# Side-chain swaps in a minibinder against an actinomycete nucleotidyl transferase domain

This site posed a problem of mixed chemistry. On the target, a polymerase nucleotidyl transferase domain-containing protein from Actinomycetes, aromatic and aliphatic patches lay among aspartates and arginines. A binder had to cover nonpolar surface while accommodating charges of both signs, sometimes side by side.

Target sequence: MPTDLSRYDDWLAWLAATGESDPDVLCIWVGGSAATGGYDEWSDLDLDVLCTPGTVNDVYDRLLTRIRADFDVDHVWELPLSAWPDGRQCFVNHAPDPGALTAPTRIVDLHLSDLSDEHRHVDVRRHGTPIVIHDPEGLVVLRHDDEEALQRSIEEAVDQIAQRTATSEWLVNRAIRRGQAAEATQFYLAFGFTPLVRLLRVKHCPWRHDFGLRYLHTDLPADAAERLTALLPGAGDPEELSSACFTWTRELLRERA

The starting binder was an 82-residue protein of three helices: GMTKEEMLEYLLEFFEEVFEEYPENKGMTPDERESFFFQLEEIKSLIEEFENSDDEGDEATAKFIIIKFALEDLQRQIRRKS

Modelled complex:
């Protein structure tokens, strides 16, 4: 099903005009679920803006000023400067659309960077095909992963899980037996379930081995996804879930040995 | 093994290393950066809890291992291709 961005038509037009008028805006594209397939009325608009080197802060300030003037903004959450020394990111939260009682409010995830940032080299297998709004110099480049680098990353991840499995099981089971239900749920998800998902991804969708819990029903066979669903926190007795989870983890590790 | 003070010093140094290494991954997508940010904030909270706890022995070691694994995972995320 083609991605329908019509809820953001005003933004798309505004961004196209911005690319034409601001000489420090080199290209603009849409990523995220719009690029990977799975975009719906709950999806935000994930925007990337590539700036002339040294201009990111000035462009960010100009764009945000114009955004507040040109759109009906409820609030903006700006990510801290210390986290992104070469880039900027904010979430623009729209005021609710008039008469849109059943639709979620619109959210724009705006990210600015410059030519030192290499995410403009898009791995299509991992992230889908970006929707280009403005790129007159062809700076957004579609590529595939380096197979040798991918295999090294997989082997490191698998080895780390293998080394951790007994300790992870101890941590999870200890929290369960102490009756610390919230902590046990957190530890089971982080140290039992998520590594299991990682190994299943290695087996079934290795180019996304590091995608965590996103896209599981797309990336895994239906039977594996159904079996994982039966292992979610709250699906049954915590001790039984933990036992089944770590048994499957060990099975997958032995299969690769 | 390590004392709790030695464990804390290790975690703070590793946290700073991961935090300073983050800008080197120029290919991280906005969604990946957002995920990294929230994980880093959670790890910071866990280190603060470790520092303020009166845990000893195996309990301190367990919390140390949890935080160390989380930092290792973030560092691996930073170092992979986007």
């Amino acid at each position: 099903m083609p991605t329908d961005l019509s809820r953001y038509d005003d933004w798309l037009a505004w961004l196209a005009a911005t690319g034409e008028s601001d000489p420090d805006v080199l290209c603009i594209w849409v990523g995220g679920s719009a690029a990977t397939g799975g975009y719906d009325e709950w999806s935000d608009l994930d925007l990337d803006v590539l700036c002339t080197p040294g201009t990111v802060n000035d462009v960010y300030d100009r764009l945000l000023t114009r955004i507040r003037a040109d759109f009906d903004v409820d609030h903006v959450w700006e990510l801290p400067l210390s986290a992104w020394p070469d880039g900027r990111q904010c979430f623009v939260n729209h005021a609710p659309d008039p008469g849109a009682l059943t639709a979620p409010t619109r959210i724009v995830d705006l990210h600015l960077s410059d030519l030192s940032d290499e995410h403009r080299h898009v791995d299509v297998r991992r992230h889908g095909t970006p929707i280009v709004i403005h790129d007159p110099e062809g700076l957004v480049v579609l590529r595939h992963d380096d197979e040798e680098a991918l295999q090294r990353s997989i082997e490191e991840a698998v080895d780390q899980i293998a080394q951790r499995t007994a300790t992870s099981e101890w941590l999870v089971n200890r929290a369960i037996r102490r009756g610390q239900a919230a902590e046990a749920t957190q530890f089971y998800l982080a140290f039992g379930f998520t590594p299991l998902v990682r190994l299943l991804r290695v087996k079934h969708c290795p180019w996304r081995h590091d995608f965590g819990l996103r896209y599981l029903h797309t990336d895994l066979p239906a039977d594996a996804a159904e079996r994982l669903t039966a292992l979610l926190p709250g699906a049954g007795d915590p001790e039984e879930l933990s036992s089944a989870c770590f048994t499957w983890t060990r099975e997958l590790l032995r299969e690769r040995a | 093994g390590m004392t709790k003070e030695e464990m804390l010093e290790y975690l703070l140094e590793f946290f700073e290393e991961v935090f300073e290494e983050y800008p080197e991954n120029k290919g991280m997508t906005p969604d990946e950066r957002e995920s990294f940010f929230f994980q880093l904030e959670e790890i910071k909270s866990l280190i603060e809890e470790f520092e303020n706890s009166d845990d000893e022995g195996d309990e301190a070691t367990a919390k140390f291992i949890i935080i160390k694994f989380a930092l290792e995972d973030l560092q691996r995320q930073i170092r992979r291709k986007s």

The structures and binding outcomes described here all came from computational prediction, and none was measured. Each design was made from the current lead, the best variant up to that point, and compared with it. All swaps were in the binder.

## Design 1: Phe38Ala

Phe38Ala, in the second helix, underperformed the starting binder in silico and was dropped. The phenylalanine had rested against the target's Trp77, and a methyl group probably could not replace that aromatic surface. The variant could not be placed reliably on the target, so the explanation rested on the old contact alone.

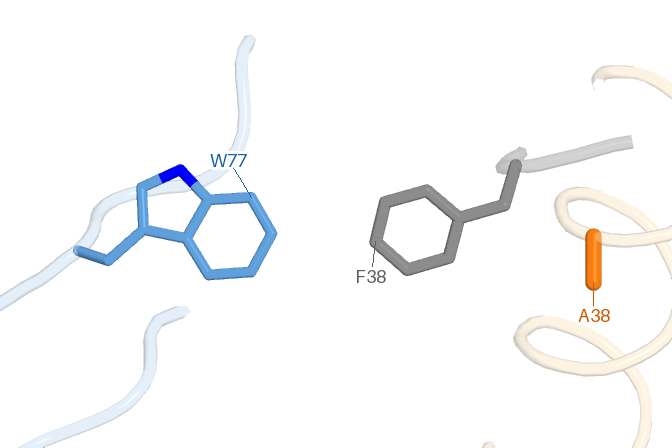
Phe38Ala is shown beside target Trp77, with the old side chain in gray, the new one in orange and the target in blue. In every panel, a dashed line is a polar contact in that particular model; the description keeps to bonds found in a majority of the models.

## Design 2: Lys26Arg

Lys26Arg, in the loop after the first helix, was predicted to be harmful, and lysine stayed. It had formed a salt bridge with target Asp86 and lain along Ser116, Asp117 and Glu118, while its backbone hydrogen-bonded to the target's at Glu118 and His119. The arginine variant gave no trustworthy bound structure. Since the charge was conserved, the bulkier guanidinium group may have fitted this spot poorly.

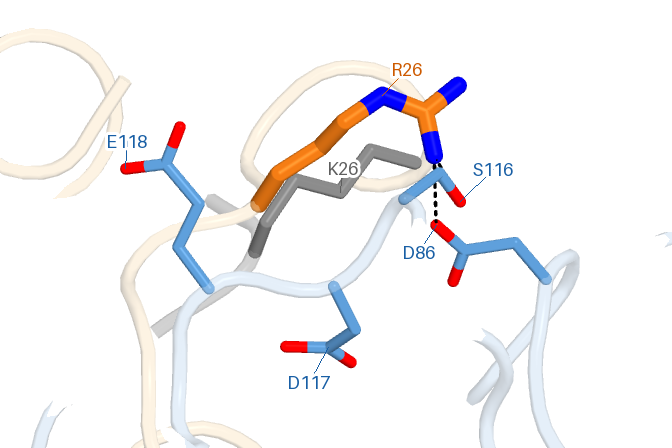
Lys26Arg is shown with target Asp86, Ser116, Asp117 and Glu118.

## Design 3: Tyr22Phe

The first-helix swap Tyr22Phe was inferior by the score, leaving the starting binder as the current lead. The tyrosine had only grazed target Ala83 and Trp84, and the variant's binding geometry was uncertain. The result suggested a role for the hydroxyl group, but such faint contacts did not explain it.

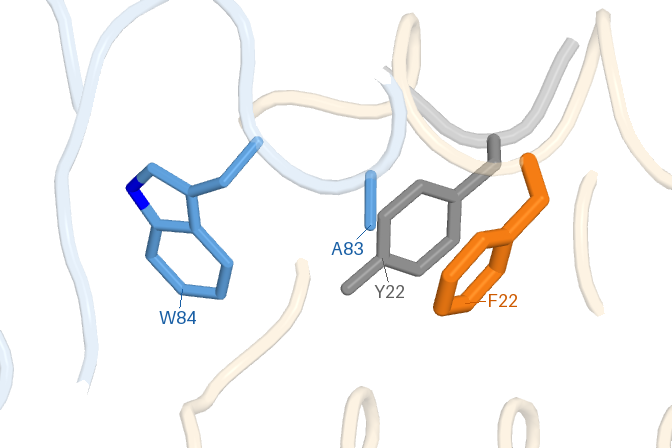
Tyr22Phe appears next to target Ala83 and Trp84.

## Design 4: Arg80Trp

Arg80Trp, near the end of the third helix, was expected to enhance affinity and became the current lead. The arginine had made a salt bridge with target Asp210 but also sat near the positive charge of target Arg126. Tryptophan still touched Asp210, now with a hydrogen bond, and spread over the target's Asp145, Ala149, Leu150 and Ser153. An indole probably suited this partly polar patch because it combines a broad nonpolar face with a hydrogen-bond donor and carries no charge.

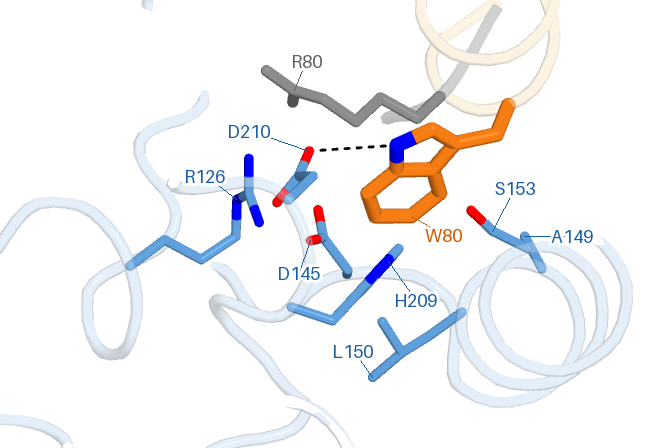
Arg80Trp is shown among target Arg126, Asp145, Ala149, Leu150, Ser153, His209 and Asp210.

## Design 5: Gln77Asp

With Gln77Asp in the third helix, the binder outperformed the current lead in silico by a wide margin, and the swap was kept. The glutamine had made no lasting contact, whereas aspartate formed a salt bridge with target Arg198. It also lay against target Asp210, so the new attraction apparently outweighed a nearby like charge. Farther along the helix, binder Ala62 and Ile65 gained contact with target Phe187 and Phe191, respectively, which may have contributed.

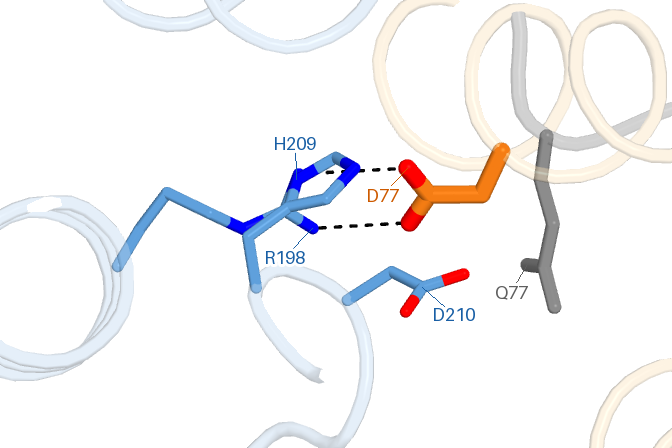
Gln77Asp is drawn with target Arg198, His209 and Asp210.

## Design 6: Pro23Gln and Phe69Trp

Pro23Gln in the first helix and Phe69Trp in the third were together predicted to be helpful, and both were carried forward. Glutamine preserved the proline's contact with target Pro85 and added a hydrogen bond to the backbone of target Ser82. Tryptophan lay against the target's Arg164 and Phe191, as phenylalanine had, and also reached Thr167. Binder Lys26 lost its backbone bond to target His119. The new polar link, the larger ring or both could have supplied the gain, since neither swap was tested alone.

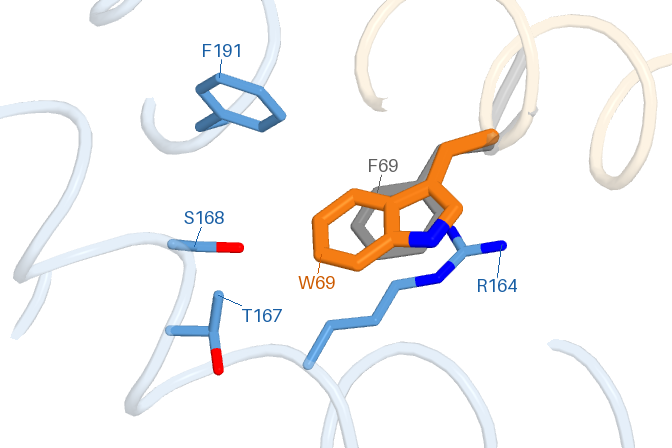
Phe69Trp is shown with target Arg164, Thr167, Ser168 and Phe191.

## Design 7: Glu32His

Glu32His, in the second helix, was expected to reduce affinity and was set aside. The glutamate had formed a salt bridge with target Arg126 and a hydrogen bond with target His127. Histidine gave these up and touched target Phe211 instead. The carboxylate's pairings were probably worth more than that new contact, even with the target's Asp145 close by.

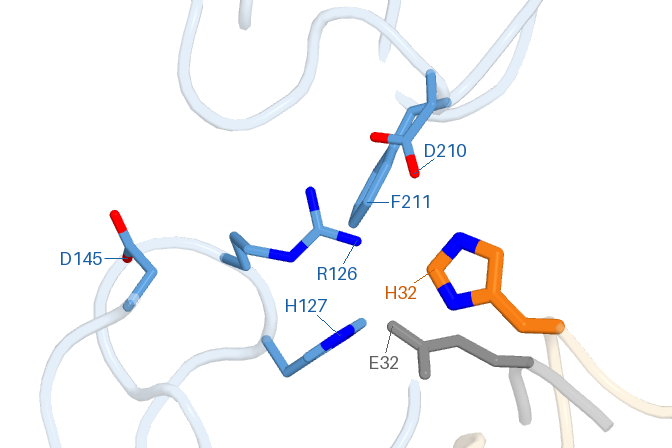
Glu32His appears with target Arg126, His127, Asp145, Asp210 and Phe211.

## Design 8: Trp80Phe and Lys81Glu

Combining Trp80Phe and Lys81Glu at the end of the third helix gave a design far inferior by the score, and neither was kept. Phenylalanine retained most of the indole's packing but lost the hydrogen bond to target Asp210 and the contact with target Asp145. At binder position 81, the charge reversal exchanged a salt bridge to Asp145 for one to target Arg126 and put a carboxylate near Asp210. The missing donor and the added negative charge were both plausible causes, and this design could not separate them.

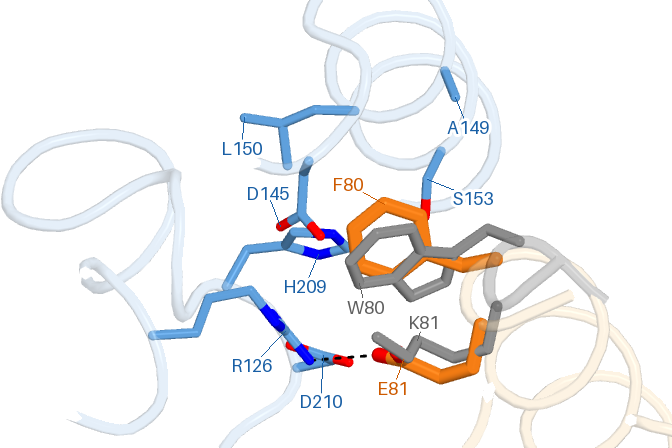
Trp80Phe and Lys81Glu are shown with target residues including Arg126, Asp145, Leu150 and Asp210.

## Design 9: Phe37Trp

In the second helix, Phe37Trp was predicted to be harmless but offered no advantage, so phenylalanine remained. Either ring covered the target's Leu79, Pro80 and Ala83. Despite small shifts elsewhere, the indole found no additional partner, suggesting that the smaller ring already served this nonpolar patch.

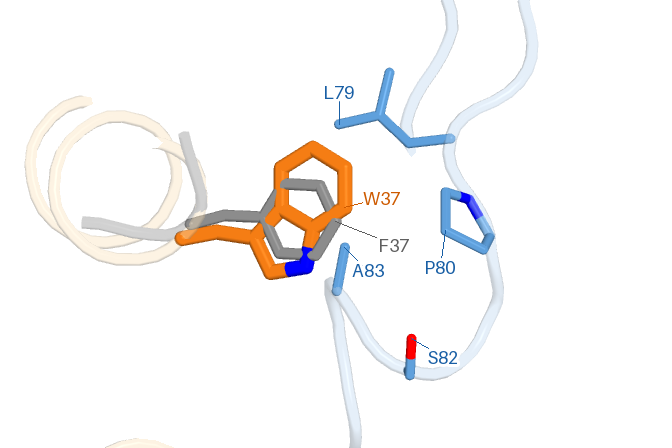
Phe37Trp is drawn against target Leu79, Pro80, Ser82 and Ala83.

## Design 10: Asp31Ser

Asp31Ser, early in the second helix, left predicted affinity about the same and was not adopted. The aspartate had hydrogen-bonded to the backbone of target Gly32 while sitting near the negative charge of target Asp46. Serine merely brushed target Arg214. Losing a hydrogen bond and relieving a repulsion may have cancelled out.

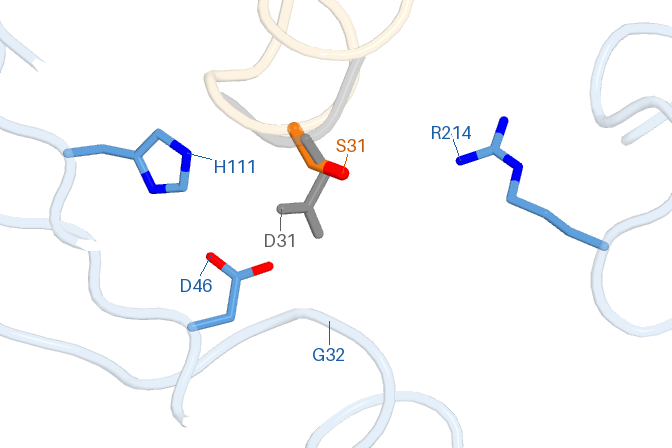
Asp31Ser is shown near target Gly32, Asp46, His111 and Arg214.

## Design 11: Arg33Met

The second-helix swap Arg33Met performed on a par with the current lead in silico and did not replace it. Methionine leaned on target Trp84, as arginine had, and also touched target His119. In this background the position seemed to contribute through the packing of a long side chain, with little need for charge.

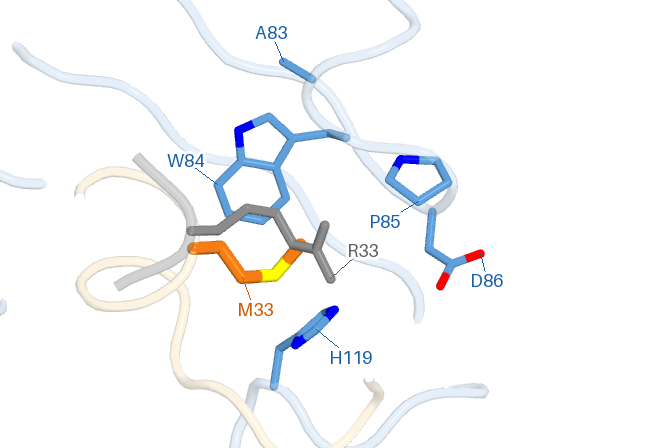
Arg33Met appears with target Ala83, Trp84, Pro85, Asp86 and His119.

## Design 12: Arg76Met

Arg76Met, in the third helix, was predicted to be harmful and was dropped. Methionine preserved the packing against target Glu156 and Ala157 but lost the arginine's hydrogen bond to target Gln160. That polar contact probably mattered more than any relief from removing a positive charge near target Arg198.

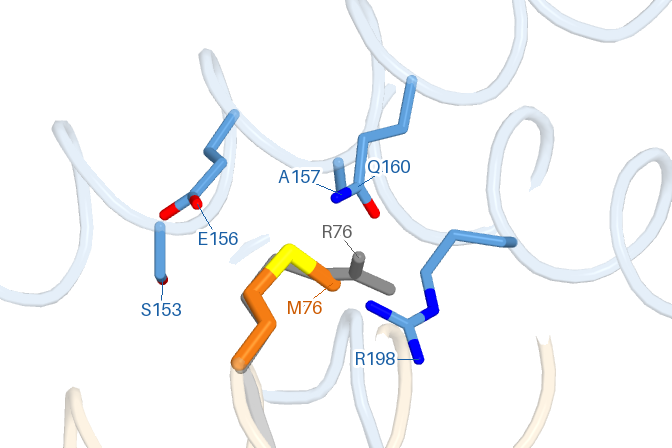
Arg76Met is shown with target Ser153, Glu156, Ala157, Gln160 and Arg198.

## Design 13: Trp80Lys

Trp80Lys, in the third helix, was expected to reduce affinity sharply, so tryptophan stayed. Lysine made a salt bridge with target Asp210 and a hydrogen bond with target His209, but of the indole's packing contacts it kept only target Ser153. It also returned a positive charge to the vicinity of target Arg126. Both lysine and the original arginine paired with Asp210 yet trailed tryptophan, which suggested that broad, uncharged coverage counted for more here than an ion pair.

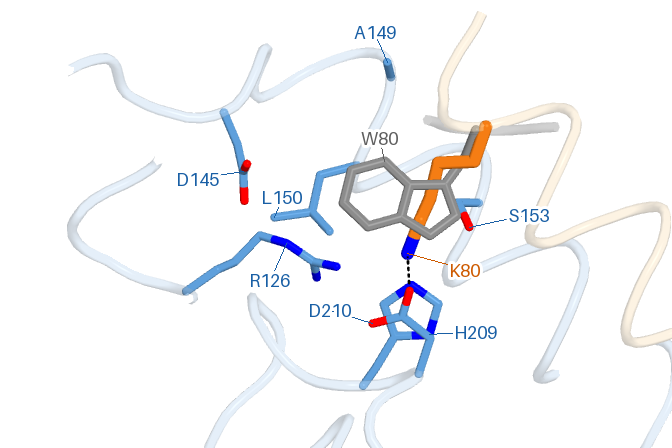
Trp80Lys is drawn among target Arg126, Asp145, Ala149, Leu150, Ser153, His209 and Asp210.

## Design 14: Phe19Tyr and Glu72Arg

Phe19Tyr in the first helix, paired with Glu72Arg in the third, underperformed in silico, and the current lead stood. Tyrosine replaced simple packing on target Ser82 with hydrogen bonds to its side chain and backbone. The glutamate's salt bridge to target Arg164 disappeared, and the incoming arginine scarcely reached that residue or target Gln160. The broken ion pair was the more obvious suspect, although the tyrosine's own effect remained unknown.

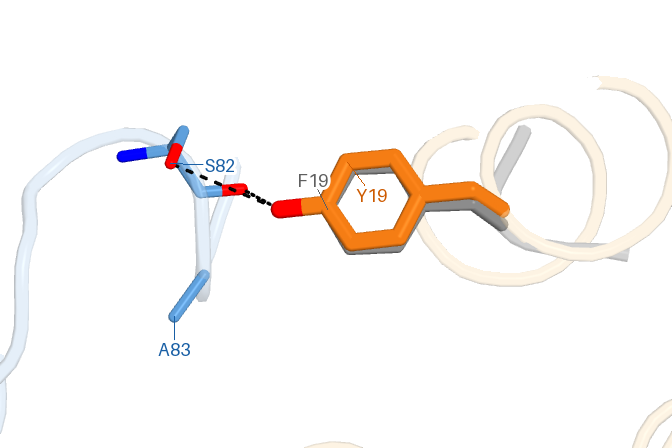
Phe19Tyr is shown beside target Ser82 and Ala83.

## Design 15: Phe36Arg

Phe36Arg, in the second helix, was superior by the score and became the current lead. The phenylalanine had no consistent partner, while arginine reached target Asp210 to form a salt bridge, despite the like charge of target Arg126 nearby. It may have helped by pairing with Asp210 while binder Trp80 continued to cover the adjoining surface. Contacts also appeared elsewhere, including Trp80 with target His209 and binder Asp58 with target Arg174.

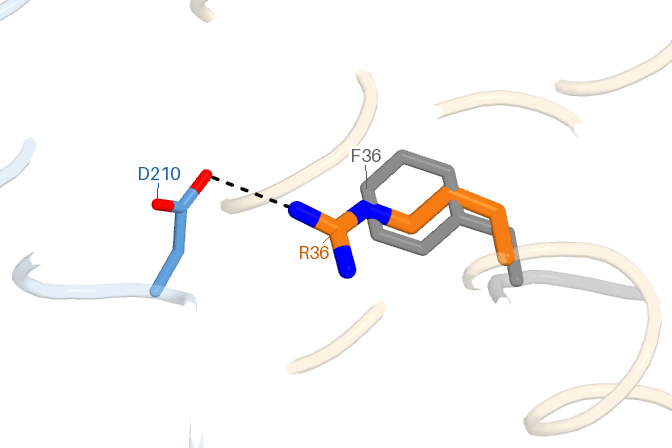
Phe36Arg is drawn with target Asp210.

## Design 16: Phe37Trp

Phe37Trp, now next to binder Arg36, was neutral by the score and was not retained. Both rings again met the target's Leu79, Pro80 and Ala83. Binder Gln23 regained a contact with target Pro85 that had been lost in the preceding design, but the larger ring still seemed to add little.

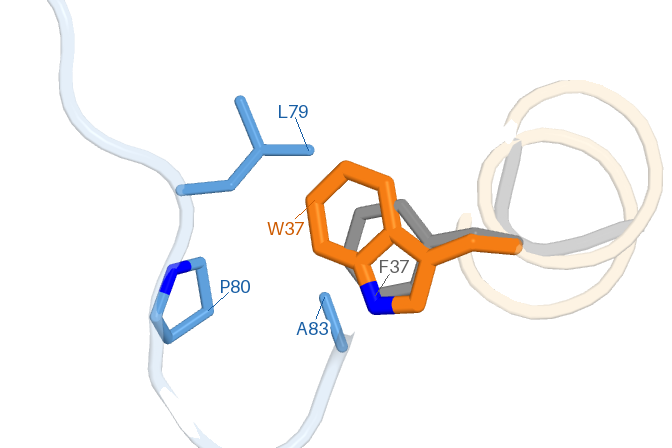
Phe37Trp appears beside target Leu79, Pro80, Ser82 and Ala83.

## Pro23Gln, Phe36Arg, Phe69Trp, Gln77Asp and Arg80Trp together

Design 15, which carried these swaps, was the best overall. It far outperformed the starting binder in silico, and its interface was predicted with confidence.

Final sequence: GMTKEEMLEYLLEFFEEVFEEYQENKGMTPDERESRFFQLEEIKSLIEEFENSDDEGDEATAKFIIIKWALEDLQRDIRWKS

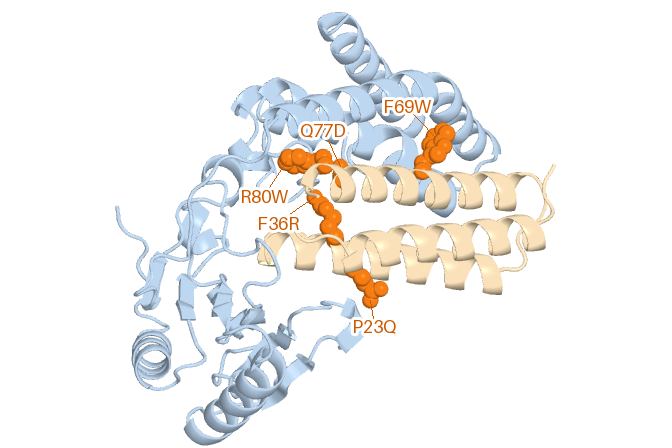
The whole complex is shown with the target in pale blue, the binder in pale orange and the side chains that differ from the start as orange spheres.

On the binder's third helix, the predictions favored tryptophan at position 80, covering the target's Ala149 and Leu150 while hydrogen-bonding to Asp210, and aspartate at 77 opposite target Arg198. They also favored arginine at 76 for its bond to target Gln160. On the second helix, they preferred glutamate at 32 facing target Arg126 and His127, arginine at 36 facing Asp210, and an aromatic ring at 38 against target Trp77. Binder Gln23 and Trp69 were supported only as a pair, and the case for keeping Glu72 and Lys81 also came from double swaps.

Binder positions 31, 33 and 37 tolerated the alternatives tried, whereas Tyr22 and Lys26 did not accept even conservative ones. The predictions argued against a flexible cation at 80, trimming the ring at 38, or trading the polar pairings at 32 and 76 for packing alone. They favored giving unengaged positions a charged partner on the target, even where a like charge lay nearby.